Side-chain replacements in a minibinder against an Empedobacter tail assembly chaperone

A methionine at the end of one helix marked the site examined on the Empedobacter tail assembly chaperone, a surface of nonpolar and aromatic side chains bordered by polar loops. A 67-residue minibinder was modelled against it. All structures and binding outcomes described here were computed, and none came from an assay.

Target sequence, possibly one domain of the protein: MSKNTVTPEQIQEWKDKHGDLFELPIEDKKLYLRAPKMNDFKAAMSALIKGGEVSYAETLSKLLAVGGDVEILMNDEYFSVIQREMQSLMNFDDPEIEVLSNGQRRFIINGKEVVVRKPTREDLRKADQQNPSNKPFITQEKLFDLIKIKADDFFSDKDNAEARFQLYKGIELIQKEKFGQLKKL

Starting binder: SKKRRIPRLLLRLFFAFIALVKAIRDVSESGDEDDEDELKAELRRARREFRRELREVGDLEDDEDDE

Here is the predicted structure of the unmutated complex.
């Protein structure tokens, strides 16, 4: 099959449709991929659990590909590059956390703000009880609903991976501020 | 029950994977030989933690299949 030449106009159309876009050049070929969202990572992590790191990379790359030299996806000579680059997309910083004078916590994520109070044991219990089907991230979302004081609109998009992973990390970190460890006598 | 642990274990697995990716990046971007040994030690720790978390989630999935 002949090489596909991708024009700047095509790239702009993909950006308009999908948002942020990545170019993966290999030799004289180029694969174009959209940015992953939470649902993409959920599917890839299910593949990881069932089939290991190979299945993670295969699943994520197929979900994200939007065009270009898509034969890259099925060429075993390129798979090590695909595996490394799909893994690299799990690159999320910790949120910036400020302790407010009233004891609440402010997270700054991409210049956007969310303010929460510290969870109580009752908040934790209620969040667990509100996920009877044991679905991923439902407990974390229910906990956030219980402790949220305010949040910029950035945090309304539950499929935004950067917003969500950093939010969940912030809530985890404020629960683990103290240290202690059992010693068996 | 074992099924109620799955959401917590999945979150831990995601965080372990993110930590592994950051540790790999830190080693690959190192230009200071004095820091390289510390960064490689952190990478080994992150890889072990990721594999441990992956095994724990996998063990629970296998138990569900035995129902």
């Amino acid at each position: 099959m002949s090489k596909n030449t991708v024009t700047p106009e095509q790239i702009q159309e993909w950006k308009d449709k999908h948002g942020d876009l990545f170019e993966l050049p290999i030799e004289d070929k180029k694969l174009y991929l959209r940015a992953p969202k939470m649902n993409d990572f959920k599917a890839a992590m299910s593949a990881l659990i069932k089939g290991g790191e190979v299945s993670y990379a295969e699943t994520l790359s197929k979900l994200l590909a939007v065009g270009g030299d898509v034969e890259i996806l099925m060429n075993d000579e390129y798979f090590s590059v695909i595996q490394r680059e799909m893994q690299s997309l799990m690159n999320f910083d910790d949120p910036e956390i400020e302790v407010l004078s009233n004891g609440q916590r402010r997270f700054i994520i991409n210049g956007k703000e969310v303010v929460v109070r510290k969870p109580t044991r009752e908040d934790l219990r209620k969040a667990d009880q509100q996920n009877p089907s044991n679905k991923p991230f439902i407990t974390q979302e229910k906990l956030f609903d219980l402790i949220k004081i305010k949040a910029d609109d950035f945090f309304s998009d539950k499929d935004n991976a950067e917003a969500r992973f950093q939010l969940y990390k912030g809530i985890e970190l404020i629960q683990k501020e103290k240290f202690g460890q059992l010693k068996k006598l | 029950s074992k099924k109620r642990r799955i959401p917590r274990l999945l979150l831990r697995l995601f965080f372990a994977f993110i930590a592994l990716v950051k540790a790999i990046r830190d080693v690959s971007e190192s230009g200071d030989e004095d820091d390289e040994d510390e960064l490689k030690a952190e990478l080994r720790r992150a890889r072990r933690e990721f594999r441990r978390e992956l095994r724990e989630v996998g063990d629970l999935e296998d138990d569900e299949d035995d129902e």

In the starting model, the binder's first helix ran across that methionine, target M90, while its second helix lay against target L48 and I49. Every replacement was made in the binder, and each mutant was compared with the parent sequence, meaning the best design up to that point.

With L13M, I18S and V21T made in the first helix, predicted recognition of the target deteriorated, and the parent was kept. Methionine 13 preserved the contacts with target M45 and I49. Serine 18 exchanged packing against target M90, F92 and F165 for a hydrogen bond to the M90 backbone, while threonine 21 touched only Q87 of the target's Q87–N91 stretch. Polar groups probably compensated poorly for the lost packing, although no replacement was isolated.

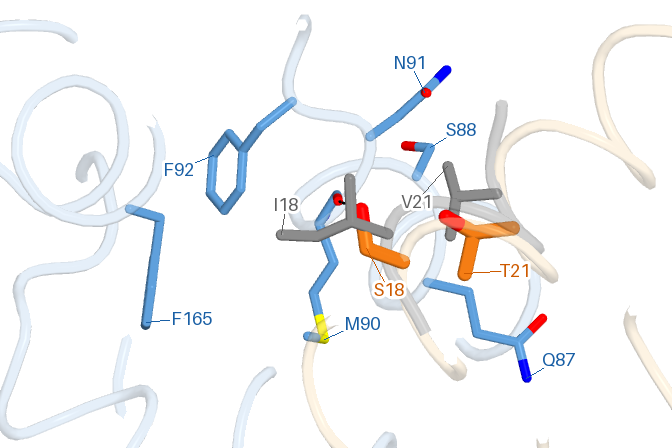
V21T and I18S near target Q87, M90, F92 and F165, with old side chains in gray, new ones in orange and target residues in blue. Throughout, dashed lines are the polar contacts of just the one model drawn; only those that persist from model to model count as bonds in the text.

The mutant combining R4K, L10T and F14L in the first helix seemed, by prediction, to bind far less strongly than the parent sequence and was discarded. Binder R4 had only grazed the target, whereas L10 had rested on target P136 and F14 on F41, M45, M90, F137 and F165. No reliable bound arrangement emerged, and this mutant could not show which change was responsible.

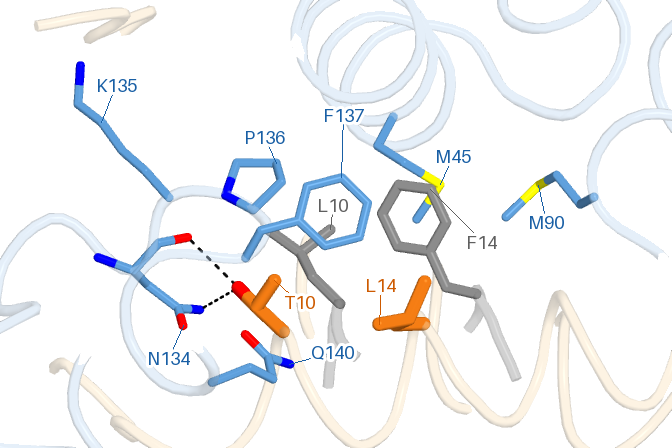
F14L and L10T with target M45, M90, P136 and F137.

When R4K was made alone, the parent was roughly matched as a predicted binder and stayed in place. Arginine had brushed target D128, Q129 and N134, and lysine formed a hydrogen bond to the D128 backbone. A swap that preserved the charge at the edge of the site apparently mattered little.

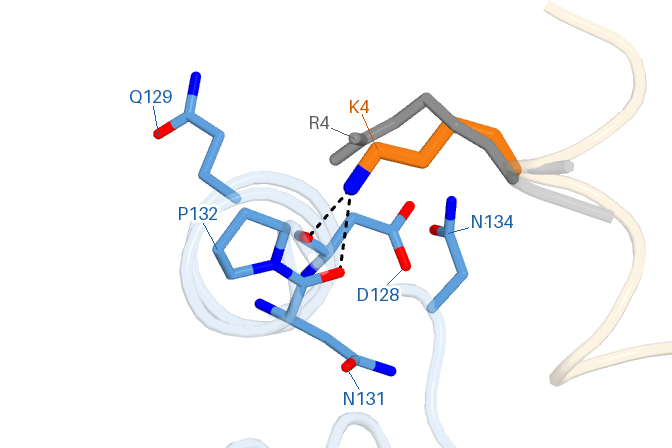
R4K beside target D128, Q129 and N134.

Binding was computed for I18M, which neither helped nor hurt appreciably and was not adopted. Methionine covered target M90, F92 and F165 as isoleucine had, suggesting that another sizeable nonpolar side chain could serve there. The salt bridge from binder K22 to target D94 disappeared without an evident net cost.

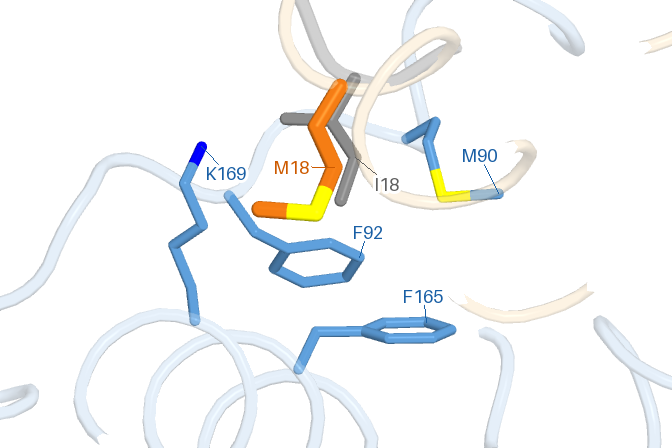
I18M against target M90, F92 and F165.

The L10T mutant looked like a large step backward in predicted binding and was dropped. Leucine had packed against the ring of target P136, but with the shorter, more polar threonine the binder could not be placed with confidence. Lost nonpolar cover and threonine's weaker preference for helices were both plausible causes. This replacement alone could account for the earlier result with R4K, L10T and F14L.

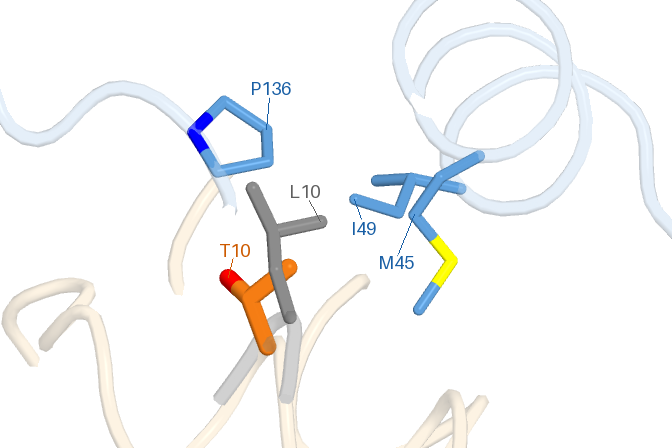
L10T near target M45, I49 and P136.

With I6L, V21A and K22N included in the first helix, the binder was predicted to outbind the parent sequence, and this mutant became the new parent. Position 6 went from grazing target N134 to making no steady contact. Alanine 21 kept target Q87 and M90 but released S88 and N91. Asparagine 22 replaced the salt bridge to target D94 with packing on N91 and a hydrogen bond to the F92 backbone, and binder R25 also settled against N91. Shorter side chains may have suited this loop, but the gain could not be assigned to one replacement.

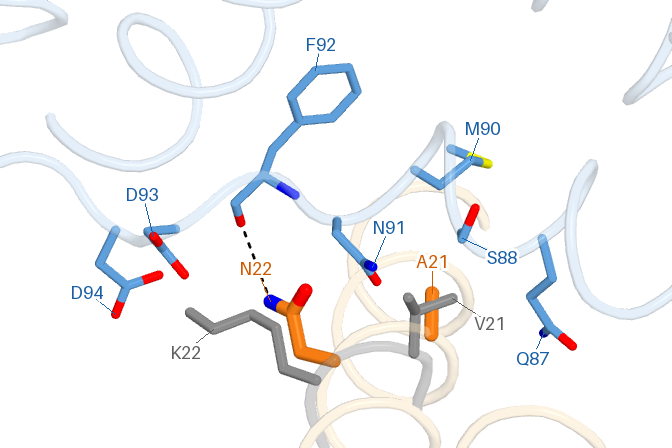
V21A and K22N along target Q87, M90, N91, F92 and D94.

Once L11A was made in the first helix, with L54M and E61S in the second, modelled recognition deteriorated sharply, so the parent stood. Leucine 11 had packed against target F137, Q140 and Y168, whereas alanine scarcely reached Q140. Methionine 54 kept target L48 but lost I49, and position 61 remained marginal. Binder L13 also lost target M45 and I49. The combined loss of nonpolar packing was the likely explanation.

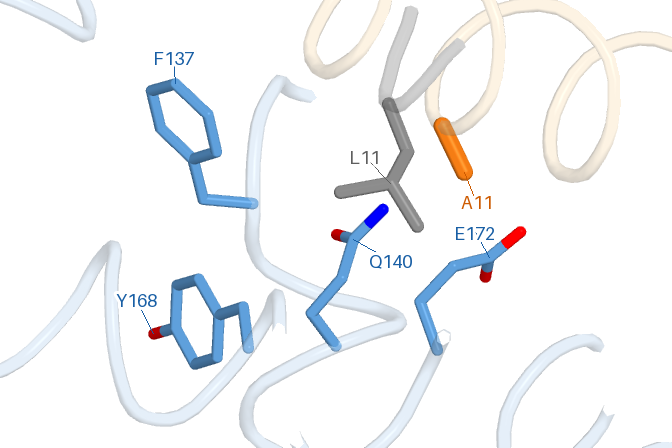
L11A facing target F137, Q140, Y168 and E172.

The F15L mutant appeared in the calculations to bind about as strongly as the parent sequence, which was retained. Phenylalanine in this first-helix position had touched target Y168, K169 and E172, and leucine touched only K169. The additional contacts of the ring therefore seemed dispensable.

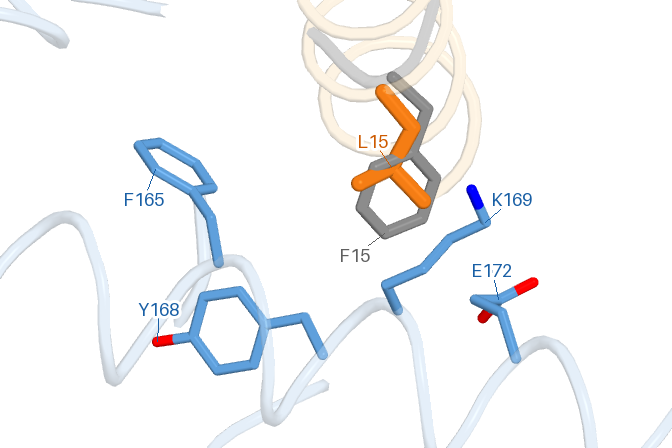
F15L next to target Y168, K169 and E172.

When F14L was introduced by itself, the parent was outperformed in predicted binding, and the replacement was carried forward. Leucine kept target M45, F137 and F165, gave up F41 and reached M90, which phenylalanine no longer touched in this parent. Binder I18 lost target M90, and N22 lost its packing on N91. The smaller aliphatic side chain may have fitted this hydrophobic pocket more comfortably, a benefit that L10T could have masked earlier.

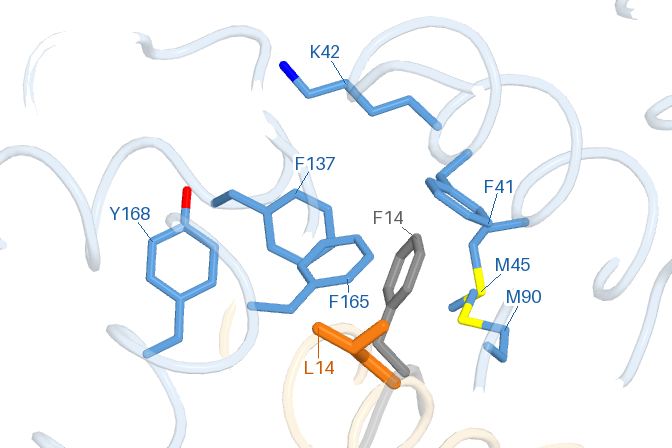
F14L among target F41, M45, M90, F137 and F165.

Binding was modelled for K3L, L11N and F17W in the first helix, which together hurt it severely and were rejected. Position 3 kept its backbone hydrogen bond to target N134. Asparagine 11 hydrogen-bonded to target Q140 and E172 but left F137 and Y168. Tryptophan 17 added target M45 and E53 to the L48, Y56, Q87 and M90 contacts of phenylalanine. Elsewhere, binder R8 lost a salt bridge to target E172, and L14 lost M90. The new contacts evidently did not offset a polar residue beside aromatic rings, possible crowding by tryptophan, or both.

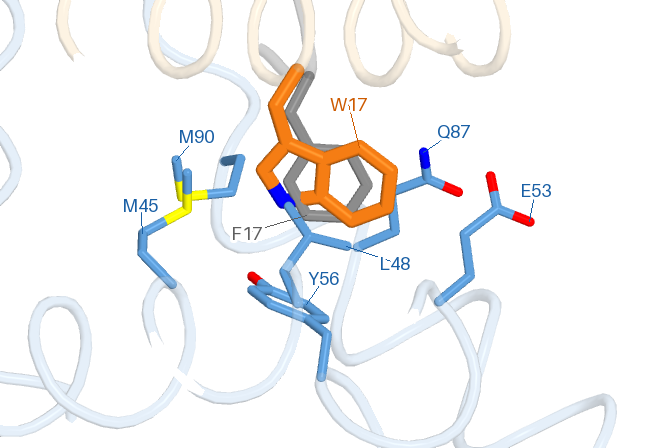
F17W with target M45, L48, E53, Y56, Q87 and M90.

The mutant carrying F15P, F17N and N22V looked far poorer than the parent in prediction and was set aside. No dependable complex was obtained. Proline probably disturbed the first helix where it passed target Y168 and K169, asparagine removed the ring that had met L48 and Y56, and valine had no side-chain group able to bond to the F92 backbone. Their separate effects were unresolved.

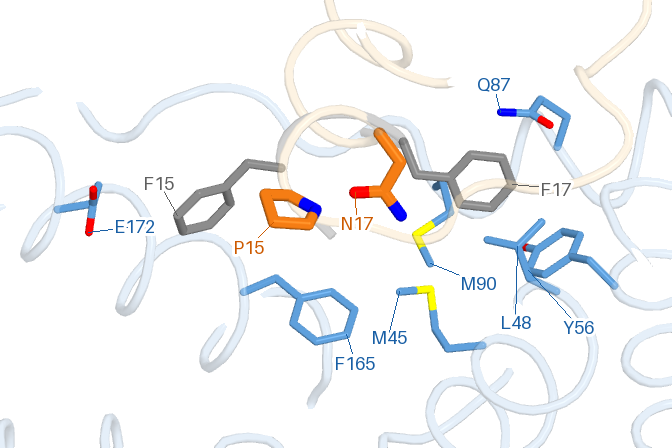
F15P and F17N, laid onto the parent's pose, near target L48, Y56, M90 and F165.

With F15Y, I18V and L54V present, the binder was expected to underperform the parent sequence by a wide margin, and none was kept. Tyrosine 15 gained hydrogen bonds to the backbone of target F165 and K169. However, valine 18 traded target F165 for M90, and valine 54 in the second helix lost steady contact with L48 and I49. Binder L11 also left target Y168, and the R8 salt bridge broke. The valines may have been too short, though tyrosine could also have shifted the helix.

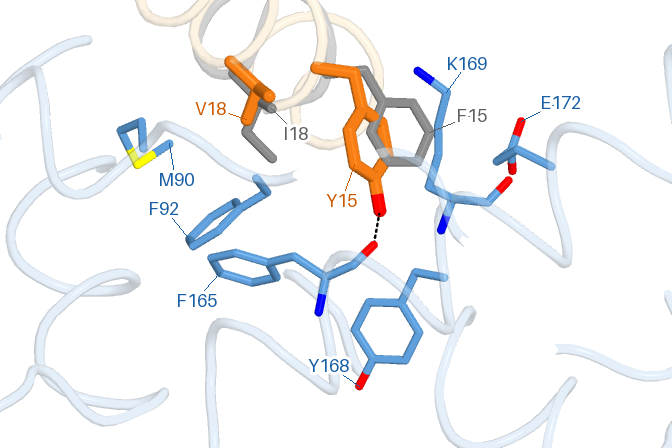
F15Y and I18V near target M90, F92, F165, Y168 and K169.

After R4Q, F17L and A21L were made, computed recognition fell steeply, and the parent was unchanged. Position 4 still only skimmed target N134. Leucine 17 retained target M90 but lost L48, Y56 and Q87, while leucine 21 kept Q87 and M90 and added a backbone hydrogen bond to N91. Binder L14 lost target M90. An underfilled site at position 17 was a reasonable explanation, but added bulk at 21 could not be excluded.

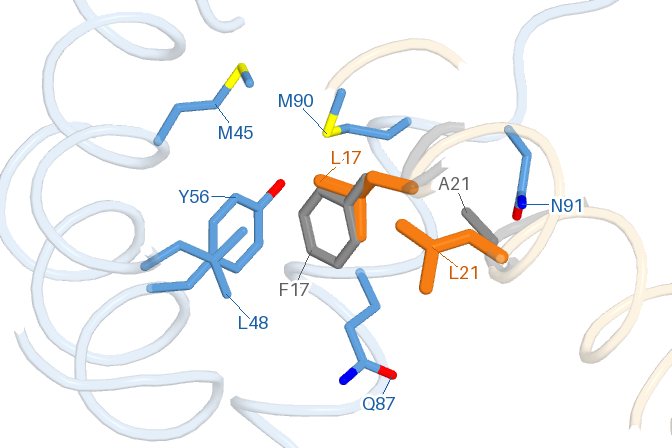
F17L and A21L against target L48, Y56, Q87, M90 and N91.

The R4K mutant, made in the current parent, seemed to have about the same predicted affinity and was not taken up. Both side chains only skimmed target N134, and the bond to D128 seen earlier did not recur, consistent with a peripheral position.

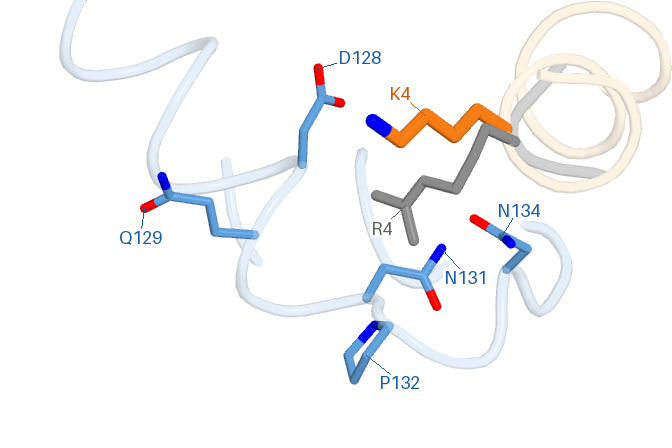
R4K near target D128, Q129 and N134.

When F50H was made in the second helix, the parent remained by far the better predicted binder. Phenylalanine had packed against target L48 and E53, and with histidine no trustworthy docking was found. The smaller, more polar ring presumably covered L48 poorly or loosened the binder's own packing.

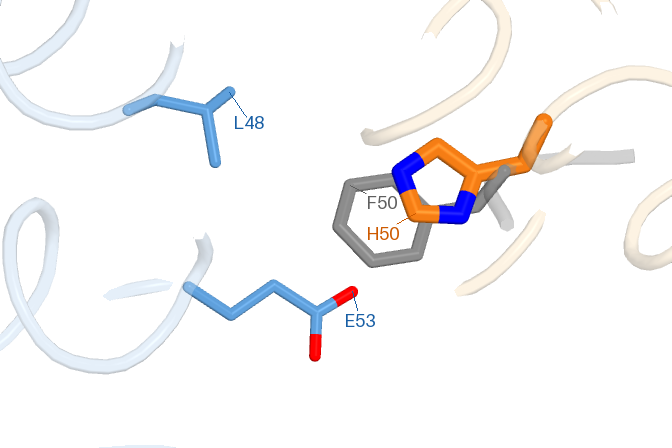
F50H beside target L48 and E53.

Binding was calculated for L14N, which hurt it greatly and was discarded. Leucine had sat among target M45, M90, F137 and F165, whereas the asparagine mutant gave no convincing complex. Since the two side chains are similar in size, the likely cost was placing an amide in a nonpolar pocket.

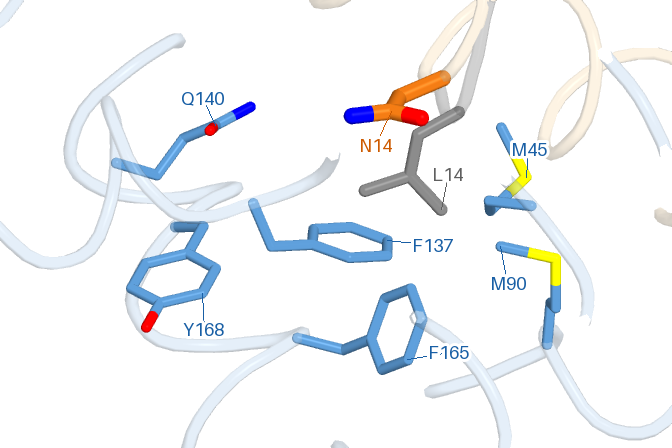
L14N among target M45, M90, F137 and F165.

The V57A mutant looked about level with the parent in predicted binding and was not retained. Alanine in this second-helix position still touched target I49. Binder L54 lost that residue, but E61 gained it and L13 reached target L48, so neighbouring side chains may have absorbed the change.

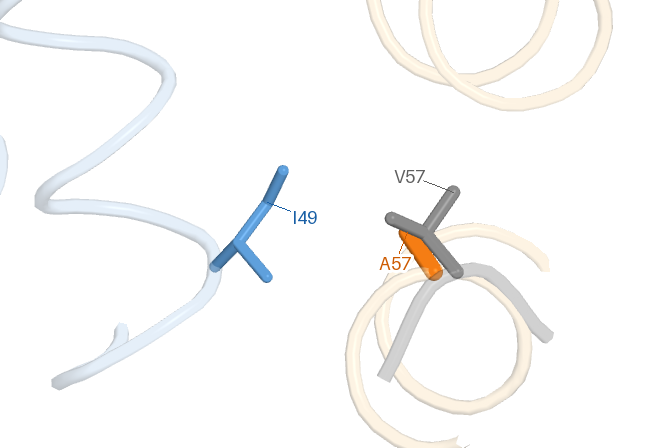
V57A against target I49.

The best design overall carried I6L, F14L, V21A and K22N. It had a confidently modelled interface and was predicted to bind better than the starting binder.

Final binder: SKKRRLPRLLLRLLFAFIALANAIRDVSESGDEDDEDELKAELRRARREFRRELREVGDLEDDEDDE

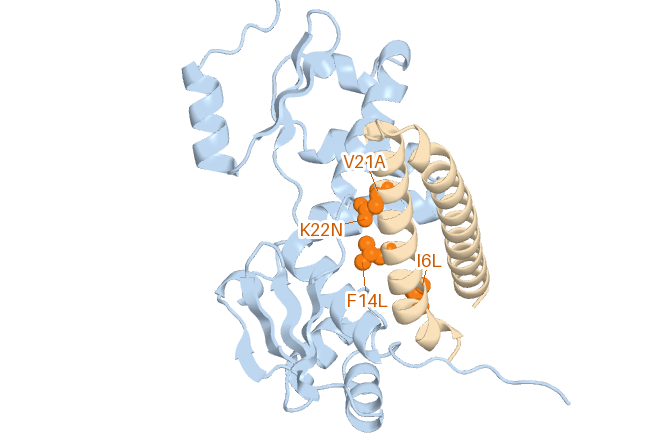
The whole final complex, with the target in pale blue, the binder in pale orange and side chains that differ from the start as orange spheres.

Overall, the predictions favored a continuous nonpolar face on the binder. Single replacements gave the clearest guidance: leucine at position 10 over target P136, leucine rather than phenylalanine at 14 among target M45, M90, F137 and F165, and phenylalanine at 50 against target L48. A more polar residue at each of these was strongly disfavored.

Combined replacements pointed, less certainly, to leucine at binder position 11 against target F137 and Y168, phenylalanine at 17 against L48 and Y56, and leucine at 54 against L48 and I49. Isoleucine or methionine suited position 18, by target F92 and F165. Alanine at 21 and asparagine at 22 were favored beside the target's N91–F92 loop, though only as a set with I6L. Binder positions 4, 15 and 57 tolerated lysine, leucine and alanine, respectively. The predictions argued against proline within the first helix, against shortening the side chains at 11, 17 and 54, and against trading nonpolar packing for hydrogen bonds.